# Substitutions in a minibinder against a bacterial SET domain-containing protein

The starting design was a 64-residue minibinder that lay against a bacterial SET domain-containing protein through a strand, two helices and a connecting loop. All structures and binding outcomes described here were computed by prediction rather than measured.

Target sequence: MSVQESADPSRTVVLPGREQGVELRESGDKGAGVFAVRRFRTGELVLAGAIGAELDRNDAHASQVALDRFVRHEGMMPSVNHSCDPSCGIRLNVSGAHDLFARLPITSGEEITFDYAMRNHTVDHFPARCRCGSALCRGRITGWKDLPADRRNAYQGFVAPYLLTEPPAPARPGPA

Starting design: QSIKIEIKKDKNGNYFIESEKGKKYPITEEEYKIMWKSSSLYGSPLYPSEGRLRLKILKLLKSQ

This is the structural model for those sequences.
Amino acid sequence: MSVQESADPSRTVVLPGREQGVELRESGDKGAGVFAVRRFRTGELVLAGAIGAELDRNDAHASQVALDRFVRHEGMMPSVNHSCDPSCGIRLNVSGAHDLFARLPITSGEEITFDYAMRNHTVDHFPARCRCGSALCRGRITGWKDLPADRRNAYQGFVAPYLLTEPPAPARPGPA
Amino acid sequence: QSIKIEIKKDKNGNYFIESEKGKKYPITEEEYKIMWKSSSLYGSPLYPSEGRLRLKILKLLKSQ
């Protein structure tokens, strides 16, 4: 992965194009974030995911999309910040990428967030401290395996299905 | 939808980005190194400098 500068003097970088209903803005200590520019109802699609590349492992620039599959999303998805009390949850789309759906009503100007535990089984590749600022903050960005039961229950219907291994939990988000 | 750019270093040691239309925008050595490590700048609270750089680059591309 790490290639010395002299071996490859140019490199392609992919940036988000235009997205409906959201935009990238400054987010203080978090640097940048994705923000609503219109109202979203509970259950509404907020951001559609698209896969840009397959990756060998979960790392700081990866998204887990199956137990053993890791990708880099295109567009604004990589810029969506974590929250321990998130505005959005996760559903898989037909391409295998993650879409974000509103968990609660979202107003214009509000930051779009999801809990990274909604798609990651294990998180040990991020800095420990969480900066989400919510009253429900866990202090650390953790994965599904470490998520308290009340948080798991609160996220029902908004979690990547490969994390849901226990019967009789739904295999898909929400009632089918 | 994605916008593709290339990051480059010329023979004089100047660092820049080049848009698909061939427009060039100077960047610092530090910005080059950050972009070299990531082909899709990550904007999470884990990497605030990457997020700020992503915003800067998008603004540069819009300024024409």

The binder's first strand paired with a strand near the target's N-terminus, with Ile3, Ile5 and Ile7 forming backbone hydrogen bonds to target Leu15, Val13 and Arg11. Trp36, in the binder's first helix, covered target Pro9, Ser10 and Arg11. The following loop reached target Arg72, Pro78 and Phe126, and the second helix rested against target Leu15, Leu24 and Ala32.

Each design was made from, and compared with, the best so far, called the reference. All substitutions were in the binder.

## 1. p.Ile5Val/p.Lys37Glu

Ile5, in the first strand, lay against target Val13, while Lys37, in the first helix, grazed target Arg11. Predicted binding was stronger, and this design became the reference. Val5 kept the backbone pairing but leaned on target Leu15, and Glu37 made no lasting contact. The smaller valine may have fitted better, or removing a positive charge near the arginine may have helped; the effects were not separated.

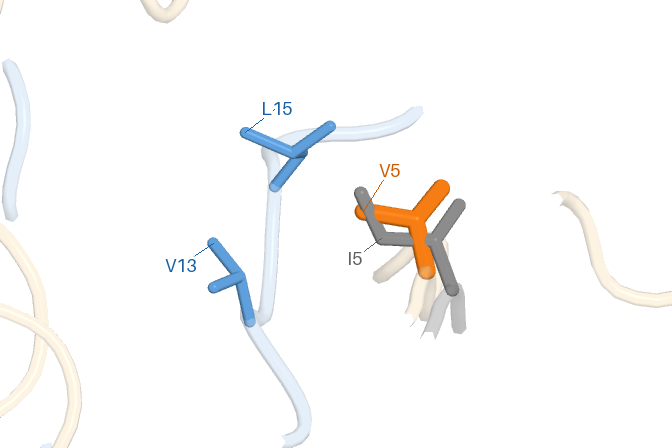
The p.Ile5Val site, with the old side chain in gray, the new one in orange, and target Val13 and Leu15 in blue. Each close-up shows one of several predicted models, with close polar atoms joined by dashes; the text goes by what most predictions agree on, which may be fewer bonds.

## 2. p.Glu6Gln/p.Lys24Leu

Glu6, in the first strand, rested on target Thr12, whereas Lys24, in the third, had no stable target partner. The design was about level by the score, and the reference stayed. Gln6 hydrogen-bonded to target Ser10 and Thr12, a gain possibly offset by the lost bond between binder Arg54 and the target Val14 backbone.

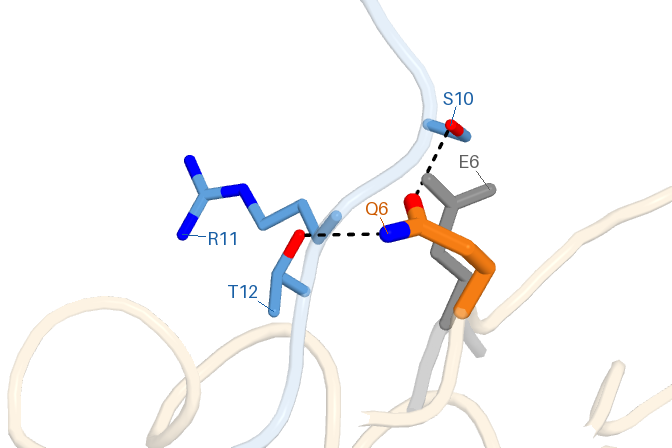
The p.Glu6Gln site with target Ser10, Arg11 and Thr12.

## 3. p.Asp10Phe/p.Pro48Ile

Asp10, in the first strand, lay outside the interface, and Pro48, at the start of the second helix, touched target Asp29 and Lys30. Predicted binding was far weaker, and the binder could not be placed reliably. Proline may have helped set the start of the helix, although the new phenylalanine could also have been responsible.

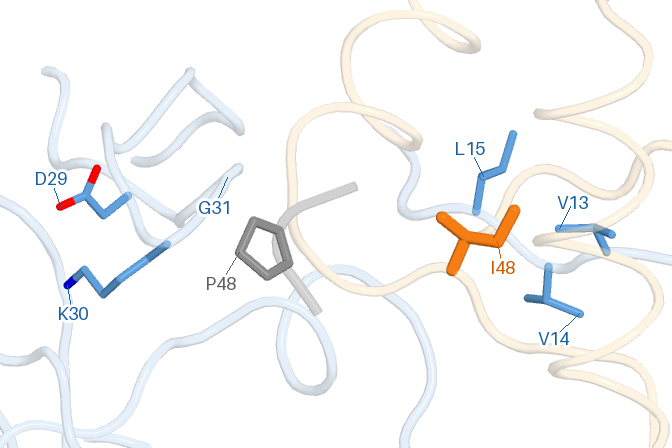
The p.Pro48Ile site, with the variant laid onto the earlier pose, showing target Asp29, Lys30 and Gly31.

## 4. p.Glu6Ser/p.Lys9Asn

Along the first strand, Glu6 contacted target Thr12 and Lys9 brushed target Pro9. The pair of substitutions was inferior by the score. Ser6 and Asn9 only skimmed the target, and the backbone of binder Tyr42 lost its hydrogen bond to target His61. Serine was perhaps too short to cover the threonine, though it was not tested alone.

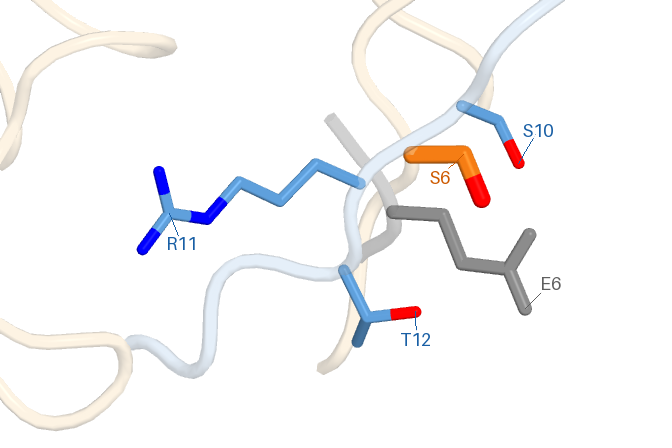
The p.Glu6Ser site with target Ser10, Arg11 and Thr12.

## 5. p.Glu6Tyr/p.Leu46Glu

Glu6 sat on target Thr12, and Leu46, in the loop, on target Phe126. Replacing them gave weaker predicted binding. Tyr6 kept the threonine contact, while Glu46 met target Pro127 and Arg129 instead of the phenylalanine. A carboxylate plausibly suited this largely hydrophobic patch poorly, but the tyrosine may have contributed.

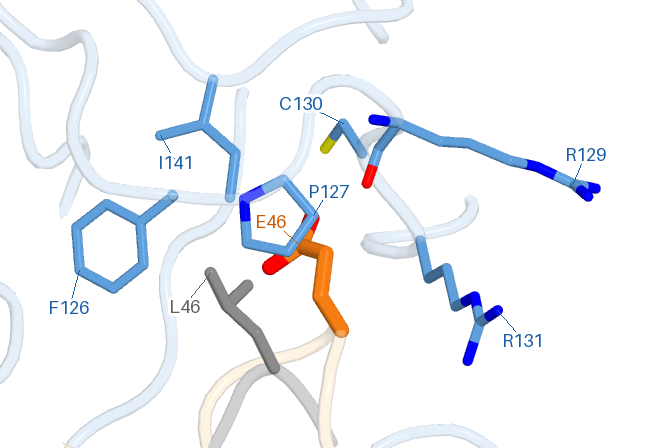
The p.Leu46Glu site, with the old binder laid onto the new pose, showing target Phe126, Pro127 and Arg129.

## 6. p.Leu46Phe

Leu46, the loop's contact with target Phe126, was now changed alone. By the score, the result was inferior. Phe46 reached target Phe126, Pro127 and Ile141, but binder Tyr42 and Ser44 lost their contacts with target His61. In this reference, accommodating the ring may have displaced the rest of the loop.

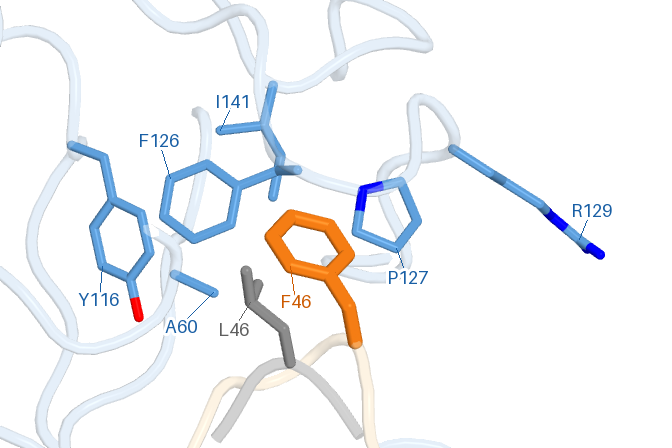
The p.Leu46Phe site with target Phe126, Pro127 and Ile141.

## 7. p.Gly51Ala

Gly51, in the second helix, made only glancing contact with target Ala32. With alanine there, predicted binding was weaker. The added methyl group pressed on target Ala32, while binder Tyr42 and Ser44 again let go of target His61. Alanine usually stabilizes helices, but glycine may have allowed a closer approach here.

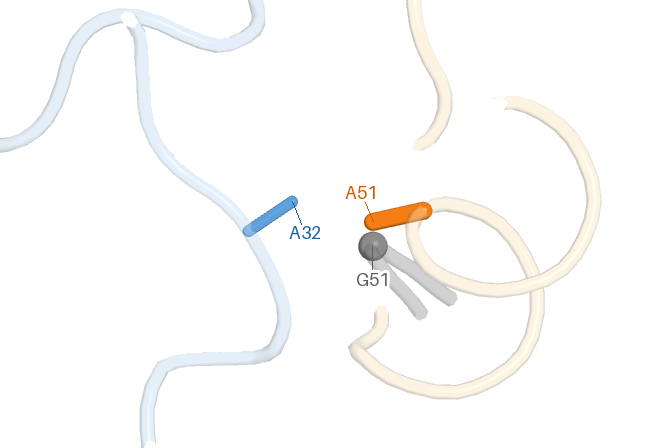
The p.Gly51Ala site with target Ala32.

## 8. p.Trp36Lys

Trp36, in the first helix, spread across target Pro9, Ser10 and Arg11. The lysine design proved inferior by the score. Lys36 kept the backbone hydrogen bond to target Arg11 and bonded to the target Pro9 backbone, but the ring's packing disappeared, as did that of binder Ile7 against the arginine. A thin, flexible chain probably could not replace the broad indole surface.

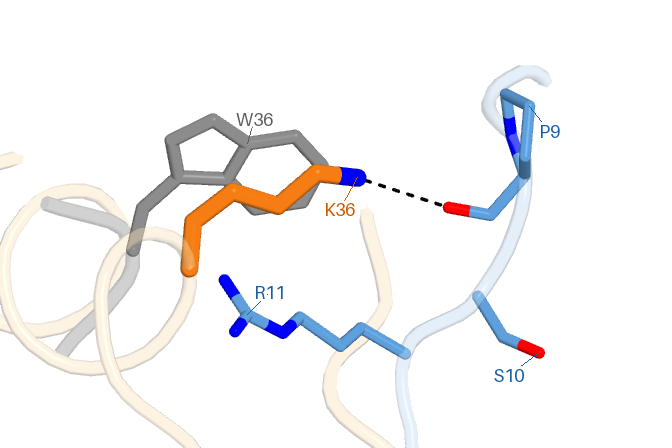
The p.Trp36Lys site with target Pro9, Ser10 and Arg11.

## 9. p.Trp36Val/p.Ser39Asp

Trp36 covered target Pro9 through Arg11, and Ser39, in the loop, touched the same arginine. Predicted binding was much weaker, and no dependable model of the complex emerged. Losing the indole was a likely cost, given design 8, but the aspartate's share remained unknown.

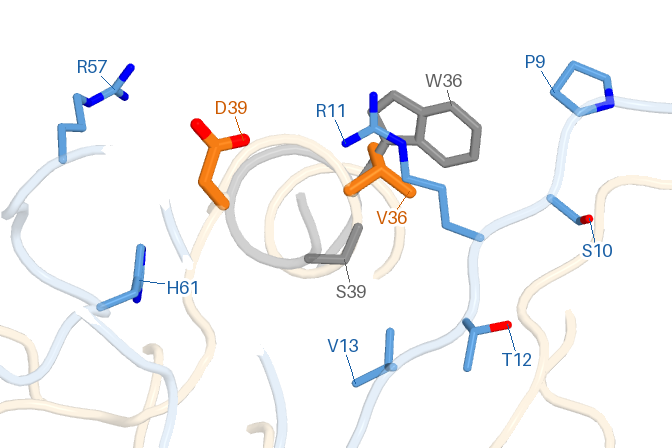
The p.Trp36Val/p.Ser39Asp variant laid onto the earlier pose, with target Pro9 through Val13, Arg57 and His61.

## 10. p.Ser39Trp

Ser39, beside target Arg11, was exchanged for a much larger residue. Predicted binding was essentially unchanged, so the reference was retained. Trp39 lay on target Val13 and Leu15, while binder Arg54 lost contact with target Val14 and Leu15, suggesting an even trade. The bond from binder Tyr42 to target His61 also went, so its loss was not always accompanied by a penalty.

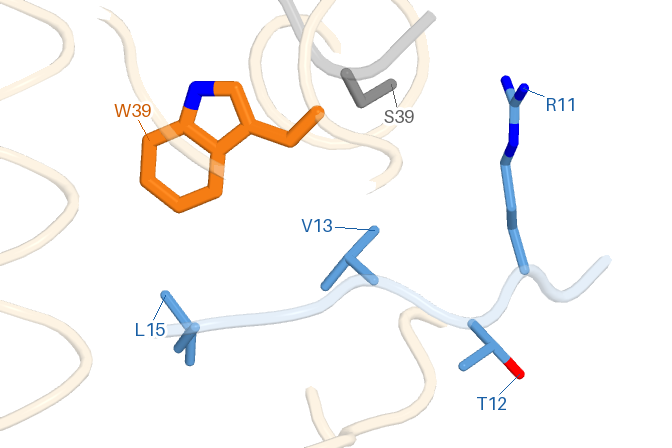
The p.Ser39Trp site with target Arg11, Val13 and Leu15.

## 11. p.Ile3Trp/p.Ser44Arg

Ile3, in the first strand, paired with target Leu15 and touched Gly17; Ser44, in the loop, met target His61. This design was inferior by the score. Its placement was too uncertain for contacts to explain why, although either bulky replacement could have crowded the interface.

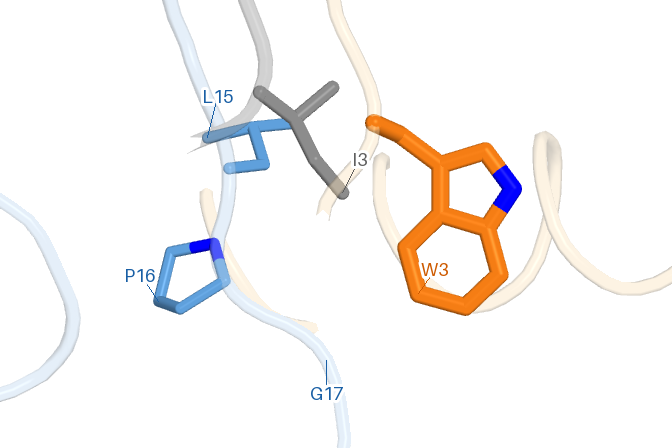
The p.Ile3Trp site with target Leu15, Pro16 and Gly17.

## 12. p.Ser2Ile/p.Arg54Met

Ser2, in the first strand, hydrogen-bonded to the target Gly75 backbone. Arg54, in the second helix, bonded to the target Val14 backbone and touched Leu15. Predicted binding was far stronger, making this the new reference.

Ile2 settled against target Val14, and Met54 against target Pro16 and Leu24. Binder Ser39 gained backbone pairing with target Val14, and binder Ser40 a hydrogen bond to target Arg72. Nonpolar side chains probably matched this hydrophobic surface better, though neither substitution could be credited alone.

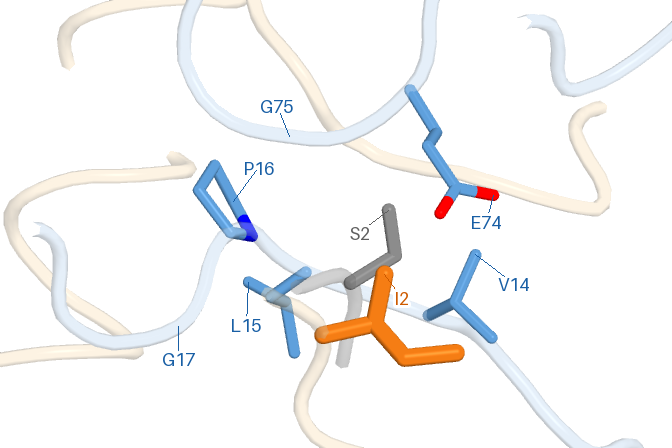
The p.Ser2Ile site with target Val14, Glu74 and Gly75.

## 13. p.Ile7Val/p.Met35Arg

Ile7, in the first strand, contacted target Arg11 and Val13, and Met35, in the first helix, shared that valine. The design was far inferior by the score. Val7 kept its backbone pairing but lost its packing against the arginine, and binder Trp36 lost its bond to that residue. Arg35 bonded to target His61 but sat near target Arg72. Charge repulsion and reduced packing may both have mattered.

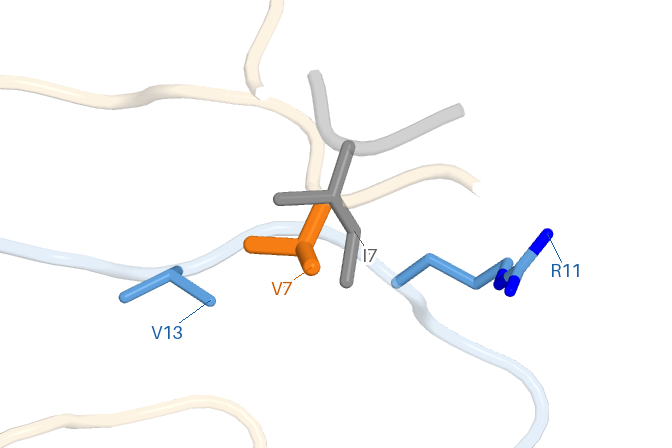
The p.Ile7Val site with target Arg11 and Val13.

## 14. p.Tyr42Val/p.Leu46Trp

In the loop, Tyr42 lay among target Val14 through Pro16, Glu74, Gly75 and Pro78, while Leu46 touched target Ala60 and His125 through Pro127. Neither superior nor inferior by the score, this design was not carried forward. Val42 retained only its contact with target Pro78 and its backbone bond to Ser79. Trp46 spread over target Ala60, Tyr116, Phe126, Ala128 and Ile141, perhaps compensating for the smaller valine.

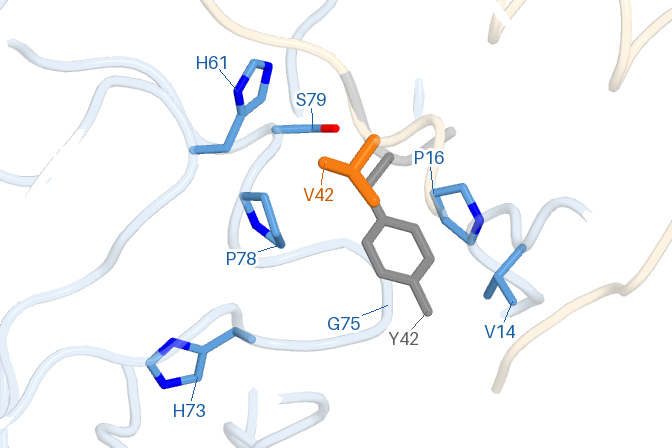
The p.Tyr42Val site with target Val14, Pro16, Pro78 and Ser79.

## 15. p.Ile3Lys/p.Met35Leu

Strand residue Ile3 rested on target Pro16 and Gly17, and helix residue Met35 on target Val13. Together the substitutions made predicted binding far weaker. Lys3 kept the backbone pairing but shifted its side chain to target Leu15, Leu35 scarcely reached target Val13, and binder Val5 and Glu6 lost packing. Either the new charge or leucine's shorter reach may have loosened the strand's fit.

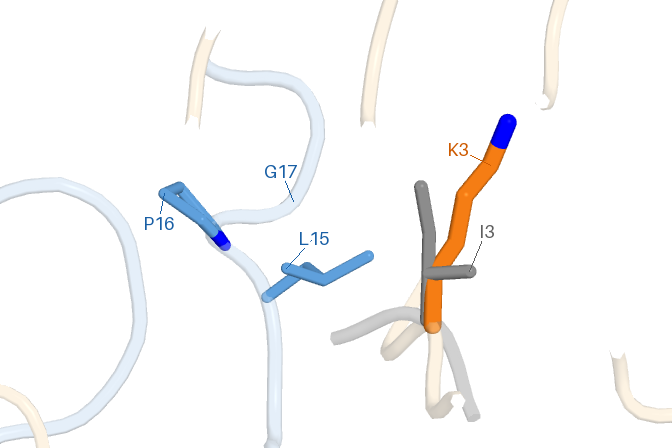
The p.Ile3Lys site with target Leu15, Pro16 and Gly17.

## 16. p.Ser39Pro

Ser39, in the loop, now held target Val14 through a backbone hydrogen bond. The proline design was superior by the score and became the reference. Pro39 preserved that bond and added contacts with target Arg11 and Val13, although the binder Ser40 side chain lost its bond to target Arg72. The compact ring may have stiffened the loop in a suitable shape while adding nonpolar surface.

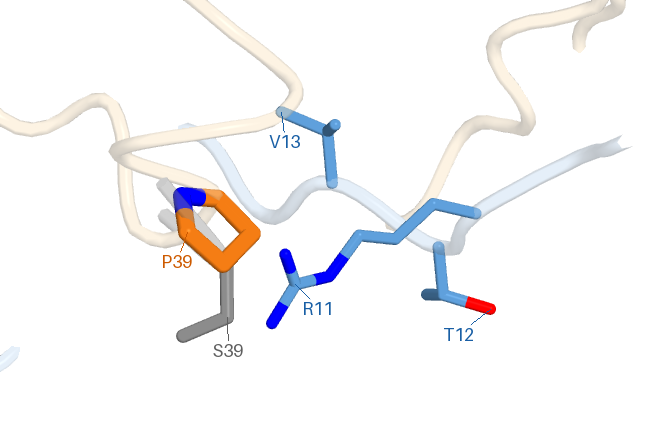
The p.Ser39Pro site with target Arg11, Thr12 and Val13.

## The final design

Design 16 was the best overall, carrying p.Ser2Ile/p.Ile5Val/p.Lys37Glu/p.Ser39Pro/p.Arg54Met. Its predicted binding was far stronger than that of the starting design, and its interface was modelled with confidence.

Final sequence: QIIKVEIKKDKNGNYFIESEKGKKYPITEEEYKIMWESPSLYGSPLYPSEGRLMLKILKLLKSQ

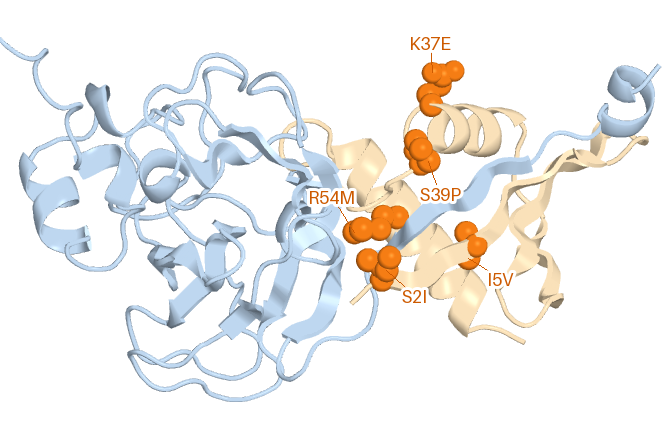
The whole final complex, with the target pale blue, the binder pale orange, and side chains that differ from the start as orange spheres.

## What the target wanted from a binder

The predictions favored a strand paired with target Arg11 through Leu15, bearing branched hydrophobic side chains at binder positions 3, 5 and 7. Around it they favored a broad aromatic at 36, proline at 39 and, as a pair, isoleucine at 2 and methionine at 54. Binder Met35 covered target Val13, and binder Leu55 lay over target Leu24 and Ala32, with glycine preferred to alanine at 51. Binder Tyr42 and Leu46 anchored the loop, where valine and tryptophan together did about as well.

The clearest substitutions to avoid, each disfavored alone, were lysine at 36, phenylalanine at 46 and alanine at 51. Charges at 3, 35 or 46 and replacement of binder Pro48 were disfavored only in combination with other changes. Overall, the predictions favored well-fitted nonpolar packing around the paired strand, and extra bulk or hydrogen bonds were no guarantee of a gain.